The target is a halobacterial output domain-containing protein from Halomicrobium.

Target sequence: MDSDDSTVYMIRGDTGDEWVSPTPAEDVIVESLRSASDLTAAEIDDLGSYVDADELAAVVNGSDEAITFAVEGYDVTVTSDGDVAVE

Starting nanobody, numbered sequentially along the chain: QVQLQESGGGLVQAGGSLRLSCAASGQTLSNYVIGWFRQAPGKEREFVALIILSVGITYYADSVQGRFTISRDNAETTVYLQMNSLKPEDTAVYYCAAWRVSYSGSSGNEYYWGQGTQVTVSS

This is the structural model for those sequences.
Amino acid sequence: MDSDDSTVYMIRGDTGDEWVSPTPAEDVIVESLRSASDLTAAEIDDLGSYVDADELAAVVNGSDEAITFAVEGYDVTVTSDGDVAVE
Amino acid sequence: QVQLQESGGGLVQAGGSLRLSCAASGQTLSNYVIGWFRQAPGKEREFVALIILSVGITYYADSVQGRFTISRDNAETTVYLQMNSLKPEDTAVYYCAAWRVSYSGSSGNEYYWGQGTQVTVSS
Repeated sequence: MDSDDSTVYMIRGDTGDEWVSPTPAEDVIVESLRSASDLTAAEIDDLGSYVDADELAAVVNGSDEAITFAVEGYDVTVTSDGDVAVE
Repeated sequence: QVQLQESGGGLVQAGGSLRLSCAASGQTLSNYVIGWFRQAPGKEREFVALIILSVGITYYADSVQGRFTISRDNAETTVYLQMNSLKPEDTAVYYCAAWRVSYSGSSGNEYYWGQGTQVTVSS
């Protein structure tokens, strides 16, 4: 029940067009938060505490345009093109 | 080292179907992603589809979403790309590739590539 099948992956291009690297969405979001704030990884709870995995997956796989949710006082927006914005 | 062998390419009329296979040998790929890429003459190689082997999760390029399906054989390390409703624009050399799932800023992953199989879609 707490299995990897609930993990949402984001498809990130690396440098160069021949590269595609699936990355857990939590890792992308945490890195974006740490870049935009003073939050440490320890201050950020599991992604499922902030957003429903099915709703996030719908955005990442292109069924929805975007989702915005709050993480420790910041608004995080994930868009279907794989962008993550923090404000 | 991991070796990848593509098969199943060929000539097909527009609207037709083909199924590509990517057979992996050498080692267990439990932490690997298997993906398909394609390169048409005069164009850069582009992503087509991938499957994350540990969990079976799939992703597709927008251009093939709904027409192509990537799957795997549970008993073996063979990955399939079912291509339906083929268009002349799908004409390319198709490559399969294997690499590790990226975790927490990982880089320098080693990628393994097959030799490519030609798919030609005539109008």

All structures and binding changes here are computed predictions, not lab measurements.

The first design makes four mutations in the nanobody: I52N and I57Y in the CDR2 loop, and Y103K and S104Y in CDR3. The starting nanobody has no reliable placement on the target, so the old contacts are unknown. The set is predicted to be harmful. Its placement is also uncertain, leaving no structural explanation, and the start remains the running best.

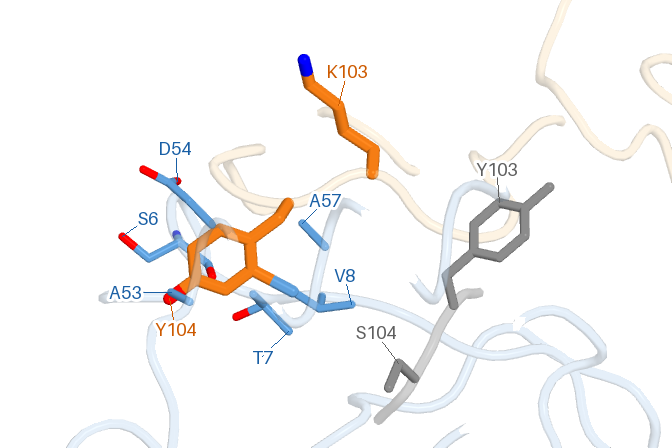
Y103K and S104Y near target S6, T7, V8 and A53, with the old binder laid onto the new pose (old side chains gray, new ones orange, target residues blue). Here and below, any dashes link polar atoms that lie close in one sampled model; the text follows the consensus of the predictions, so the two can differ.

V101Y swaps a small CDR3 valine, its contacts unknown, for a large aromatic ring. This is predicted to weaken binding and is dropped. There is still no dependable pose to say why.

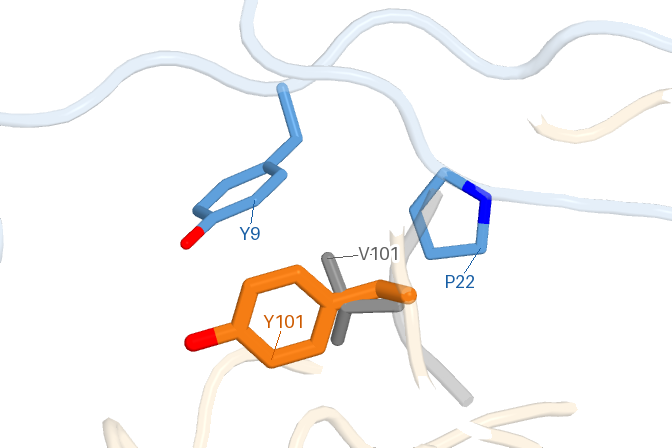
V101Y with target Y9 and P22.

G108P and N109P put adjacent prolines into CDR3, replacing residues with no known partners. The pair is predicted to strengthen binding and becomes the running best. A defined pose appears, with both prolines against the target's W19 and P109 also against its S21. Proline restricts the backbone and stacks well on aromatic rings, so the pair may both shape the loop and give the tryptophan a surface to rest on.

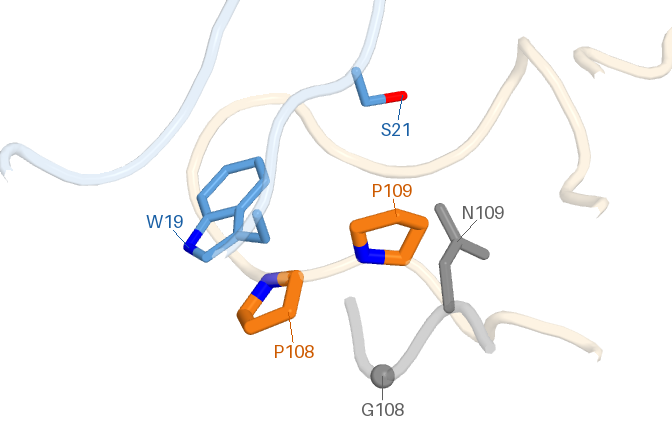
G108P and N109P with target W19 and S21.

Next come S106H and Y111I in CDR3. S106 hydrogen bonds to the target's E31, while Y111 lies against target W19 and hydrogen bonds to the backbone of V20. Binding is predicted to weaken, and the pose becomes uncertain. Each mutation removes a bonding hydroxyl, so either could be responsible.

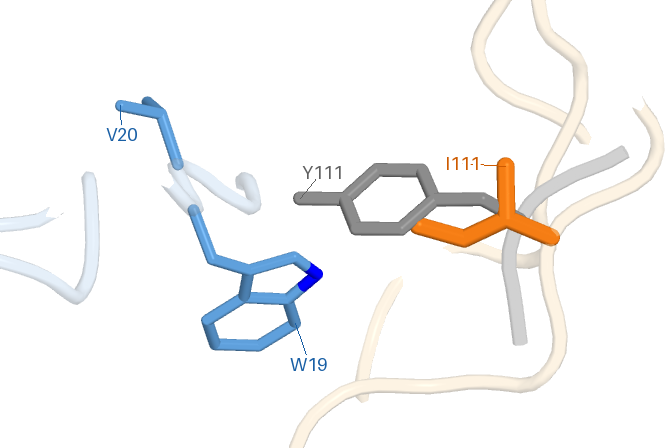
Y111I with target W19 and V20.

S54I changes a CDR2 serine that grazes the target's M1 and D4, and Y111F takes the hydroxyl off the tyrosine beside target W19 and V20. The design is predicted to be very harmful and has no clear placement. Phenylalanine keeps the ring but cannot make the hydrogen bond, a plausible cost, though a greasy residue at 54 may also hurt.

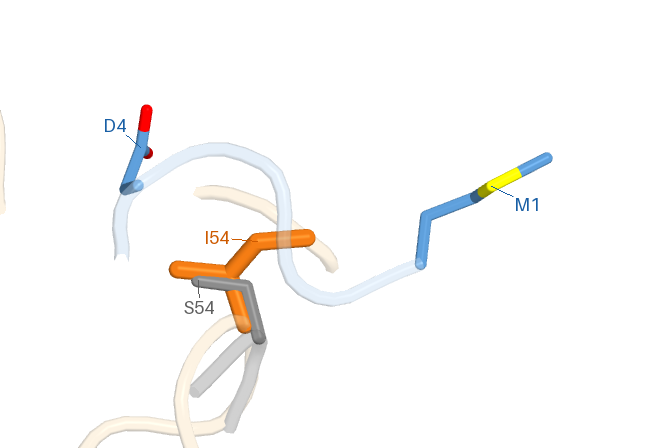
S54I laid onto the earlier pose, with target M1 and D4.

I57R and S107R introduce arginines where CDR2's I57 rests on the target's Y9 and CDR3's S107 brushes its W19. Together they are predicted to weaken binding greatly, and no reliable pose remains. Although the target is acidic overall, its Y9 ring probably suits a hydrophobic neighbor better than a charged one.

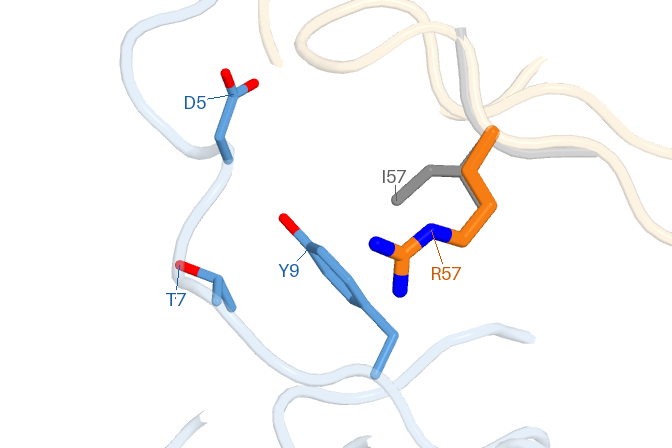
I57R laid onto the earlier pose, with target D5, T7 and Y9.

Y103N shrinks a CDR3 tyrosine that only skims the target's T23. The mutation is predicted to be helpful and joins the prolines in the running best. N103 lightly touches target T23 and D27, and the backbone of binder S104 gains a hydrogen bond to T23, while binder V55 loses its packing against target D4. The smaller side chain may let the loop settle closer.

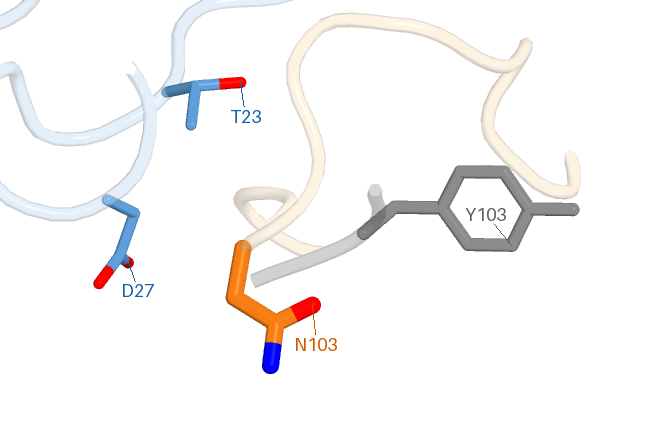
Y103N with target T23 and D27, the old binder laid onto the new pose.

The next design combines Y59V, V101Y, N103Y and S106K. On the target, CDR2's Y59 covers I11 and V20, V101 meets P24, N103 skims T23 and D27, and S106 bonds to E31. The predicted effect is very harmful, with no trustworthy pose. Undoing Y103N, adding bulk at 101 and removing the serine's hydrogen bond could all contribute.

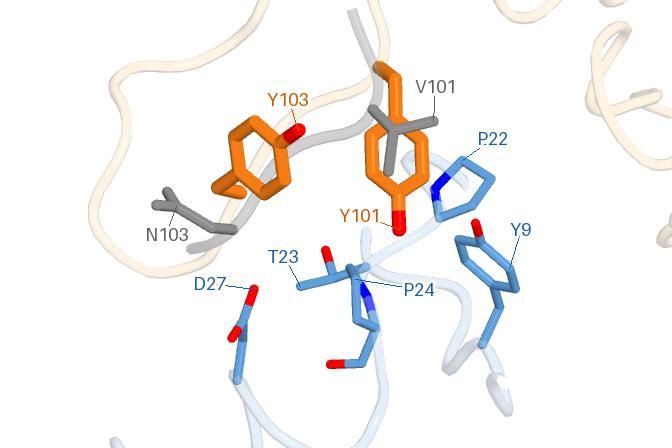
V101Y and N103Y with target Y9, P22, T23, P24 and D27.

I57K and Y111R place positive charges at positions that lie against the target's Y9 and W19. They are predicted to weaken binding sharply, and the nanobody loses its defined placement. Flexible, charged chains are probably poor substitutes for the nonpolar surfaces covering those rings.

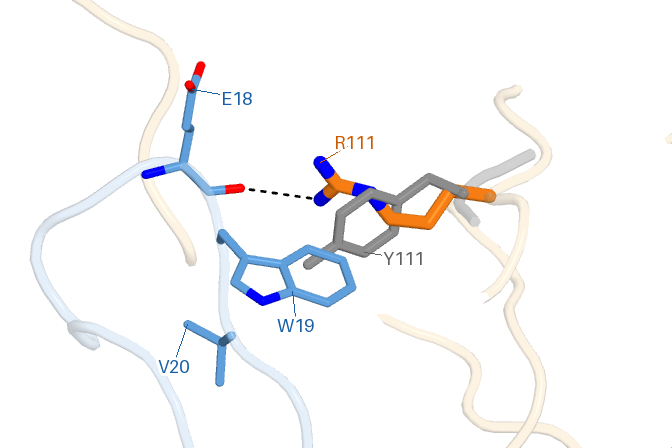
Y111R with target E18, W19 and V20.

Y59H puts a smaller ring where tyrosine covers the target's I11 and V20, and S102P replaces a CDR3 serine in loose contact with target residues S21 to P24. This design is predicted to strengthen binding and takes over as the running best. H59 keeps I11, P102 settles against S21, and the backbone of binder G105 gains a hydrogen bond to target R12. Further stiffening of CDR3 is a plausible reason, but neither mutation is tested alone.

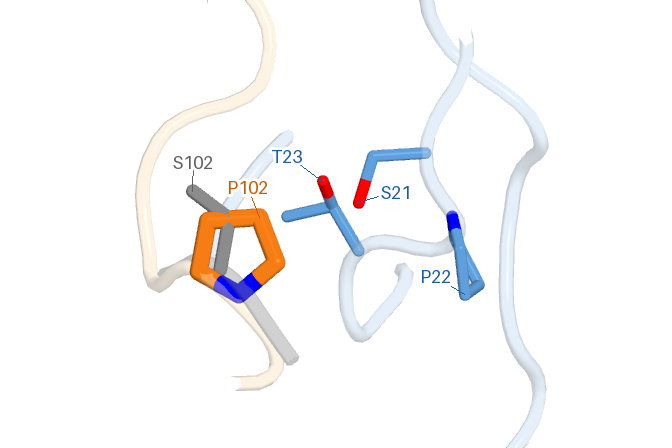
S102P with target S21, P22 and T23.

I34M, S54D, V101I and S107R span all three CDRs. I34 and S54 have no steady partner, V101 meets the target's P24, and S107 brushes its W19. The combination is predicted to be helpful, and all four carry forward. On the target, I101 now reaches Y9 as well as P24, D54 grazes D2 and S3, and R107 grazes W19 and E31. M34 makes no steady contact. The binder's framework residue F47 gains packing against target D17, while the G105 bond to R12 goes.

Fuller hydrophobic packing at 101 and a positive charge near E31 may both help, though the credit cannot be divided. Since R107 is tolerated here, I57R looks the likelier culprit in their earlier pairing.

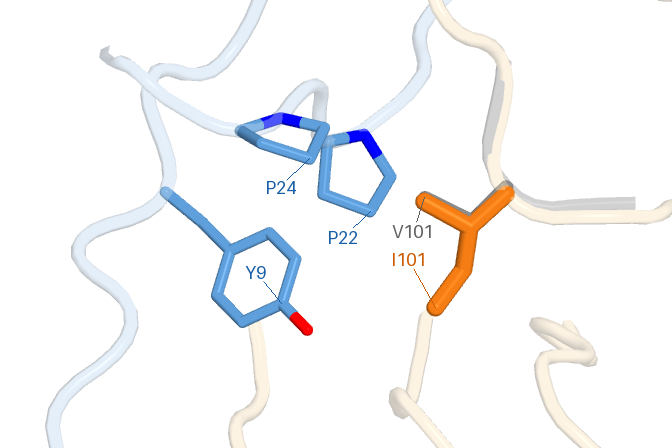
V101I with target Y9, P22 and P24.

I57S, S104G, P109D and Y111D all alter contact residues. On the target, I57 rests on Y9, S104 hydrogen bonds to E31, P109 meets W19 and S21, and Y111 meets W19 and V20. Binding is predicted to weaken severely, and the pose is unresolved. The design strips away nonpolar surface and a hydroxyl while adding negative charges that an acidic target probably repels.

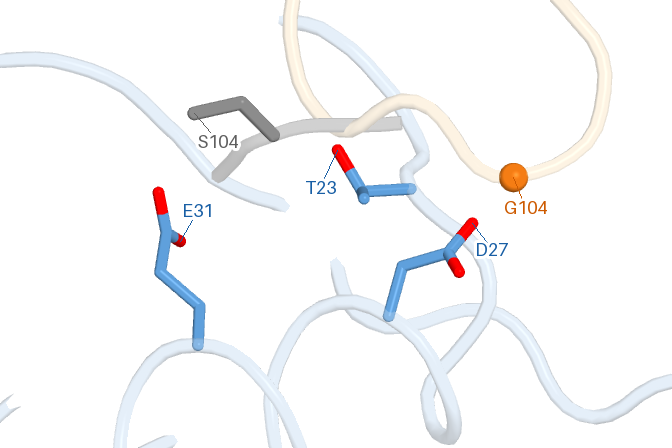
S104G laid onto the earlier pose, with target T23, D27 and E31.

N103K changes only the asparagine that skims the target's T23 and D27. It is predicted to be very harmful. A salt bridge to D27 might seem within reach, but no dependable pose emerges. Asparagine outperforms both tyrosine and lysine, suggesting that compact size or loop geometry matters more here than opposite charge.

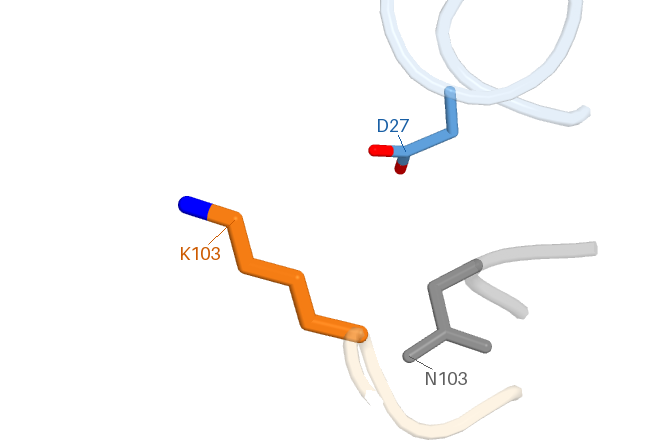
N103K laid onto the earlier pose, with target D27.

P102I and P109L exchange prolines for larger hydrophobic residues. Both prolines touch the target's S21, and P109 also touches its W19. The swap is predicted to weaken binding substantially. I102 only grazes target T23, P24 and D27, and L109 has no steady contact. Binder R107 gains packing against W19, but framework residues E44 and F47 lose contacts with target E18 and D17. The prolines seem to supply a shape that hydrophobicity cannot replace.

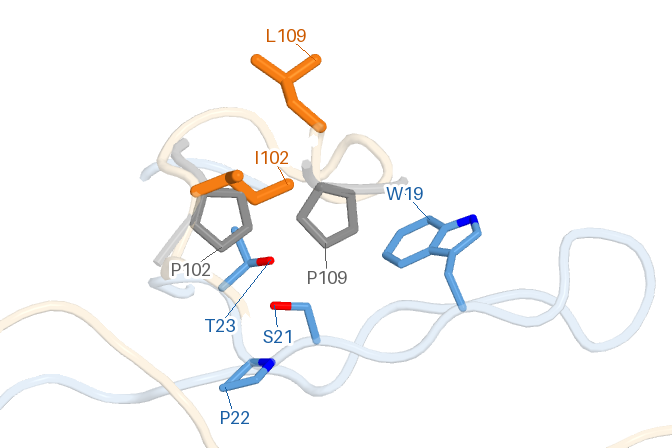
P102I and P109L with target W19, S21, P22 and T23.

Another design brings together S30M, D54N, P102D and N103S. CDR1's S30 has no steady partner, P102 sits against target S21, and D54 and N103 make only glancing contacts. The outcome is predicted to be very harmful. M30 and N54 make no steady contact, D102 grazes target T23 and P24, and S103 rests on target D27. Binder S104, G105 and S106 all lose their hydrogen bonds to the target's E31, suggesting that the mutations just upstream distort this stretch.

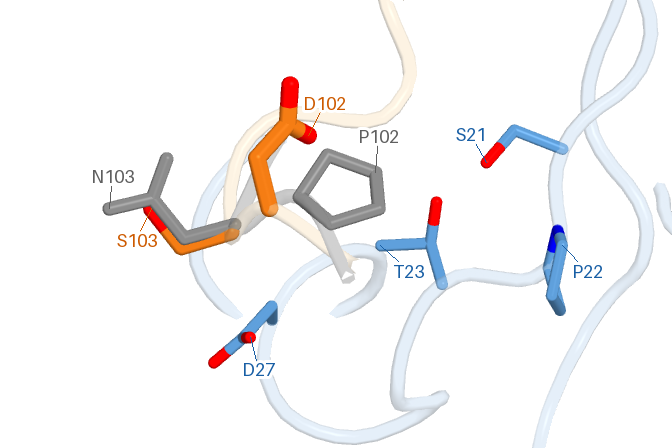
P102D and N103S with target S21, P22, T23 and D27.

H59P replaces the histidine against the target's I11, and S106K the serine bonded to its E31. These are predicted to weaken binding greatly, leaving the placement unclear. Proline may disrupt the strand at the end of CDR2, and lysine may be too long to stand in for serine.

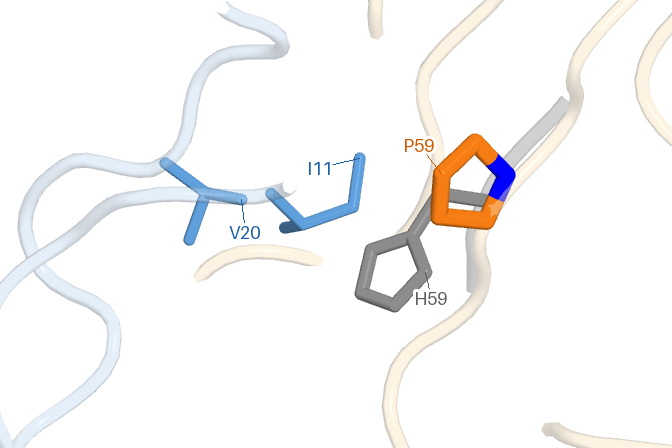
H59P laid onto the earlier pose, with target I11 and V20.

D54F and R107P alter light contacts, the first with target D2 and S3, the second with target W19 and E31. The pair is predicted to be very harmful. F54 finds no steady partner, and although P107 lies against W19, the pose shifts. Binder F47 loses its hold on target D17, and S104 its bond to E31. A proline here may lock in a less suitable loop shape.

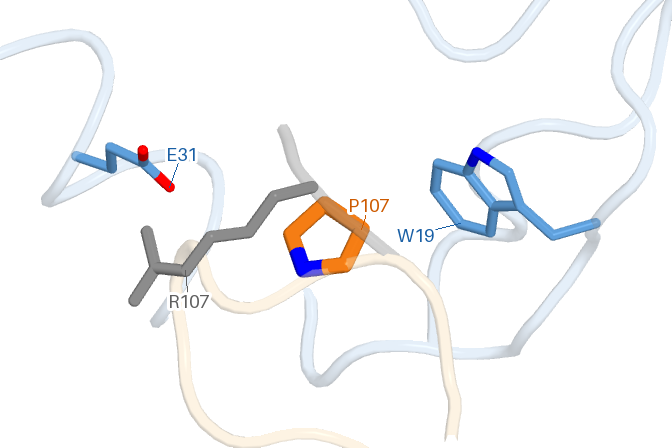
R107P with target W19 and E31.

D54S, P102L, S106K and R107A come next. P102 sits against the target's S21 and S106 bonds to its E31, while D54 and R107 touch it only lightly. Binding is predicted to weaken sharply. With no reliable pose the cause is unclear, though losing the proline and the serine hydroxyl fits the earlier setbacks.

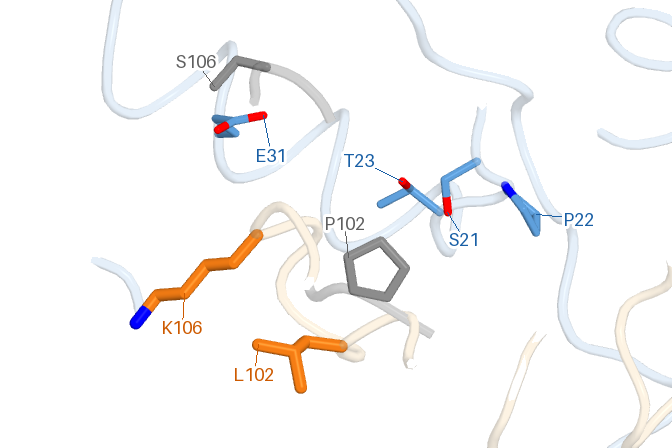
P102L and S106K laid onto the earlier pose, with target S21, P22, T23 and E31.

D54T changes the aspartate near the target's D2 and S3, and P108Y the proline against its W19. This design is predicted to be very harmful. T54 has no steady contact, Y108 still meets W19, and binder V55 gains packing against target D5. However, framework E44 and F47 lose their contacts with target E18 and D17, perhaps because the bulky tyrosine pushes that side of the nanobody away.

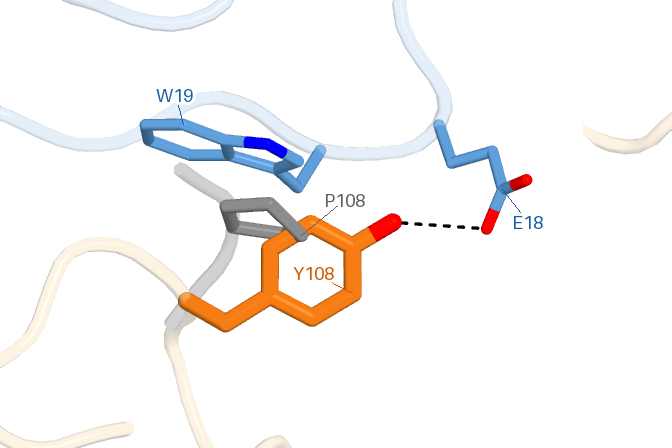
P108Y with target E18 and W19.

The overall best design carries I34M, S54D, Y59H, V101I, S102P, Y103N, S107R, G108P and N109P. Together they are predicted to strengthen binding greatly over the start, with a confidently modelled interface.

Its sequence: QVQLQESGGGLVQAGGSLRLSCAASGQTLSNYVMGWFRQAPGKEREFVALIILDVGITHYADSVQGRFTISRDNAETTVYLQMNSLKPEDTAVYYCAAWRIPNSGSRPPEYYWGQGTQVTVSS

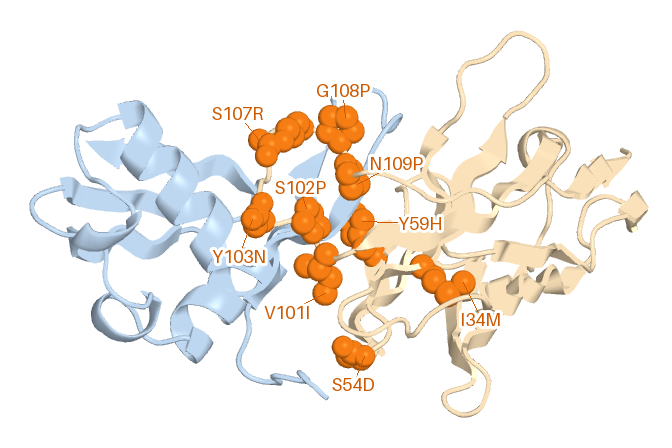
The whole complex, with the target pale blue, the binder pale orange and side chains that differ from the start as orange spheres.

The predictions favor a binder that covers the target's W19 to P24 stretch with a firmly shaped CDR3. That means prolines at 102, 108 and 109 against target W19 and S21, a tryptophan at 99 bonding to S21, and a tyrosine at 111 offering its ring to W19 and a hydrogen bond to the V20 backbone. Branched hydrophobic residues at binder positions 33, 50, 52, 57 and 101 cover target Y9, P22 and P24, while a ring at 59 meets I11. The binder's small S104, G105 and S106 hydrogen bond to target E31, with asparagine preferred at 103, and framework F47 pairs its backbone with target D17.

The predictions disfavor charges at binder positions 57 and 111, long or bulky residues at 103 and 106, and replacing the three prolines, although most of that evidence comes from combined mutations. Acidic as this target is, it appears to reward close fit and well-placed hydrogen bonds more than added positive charge.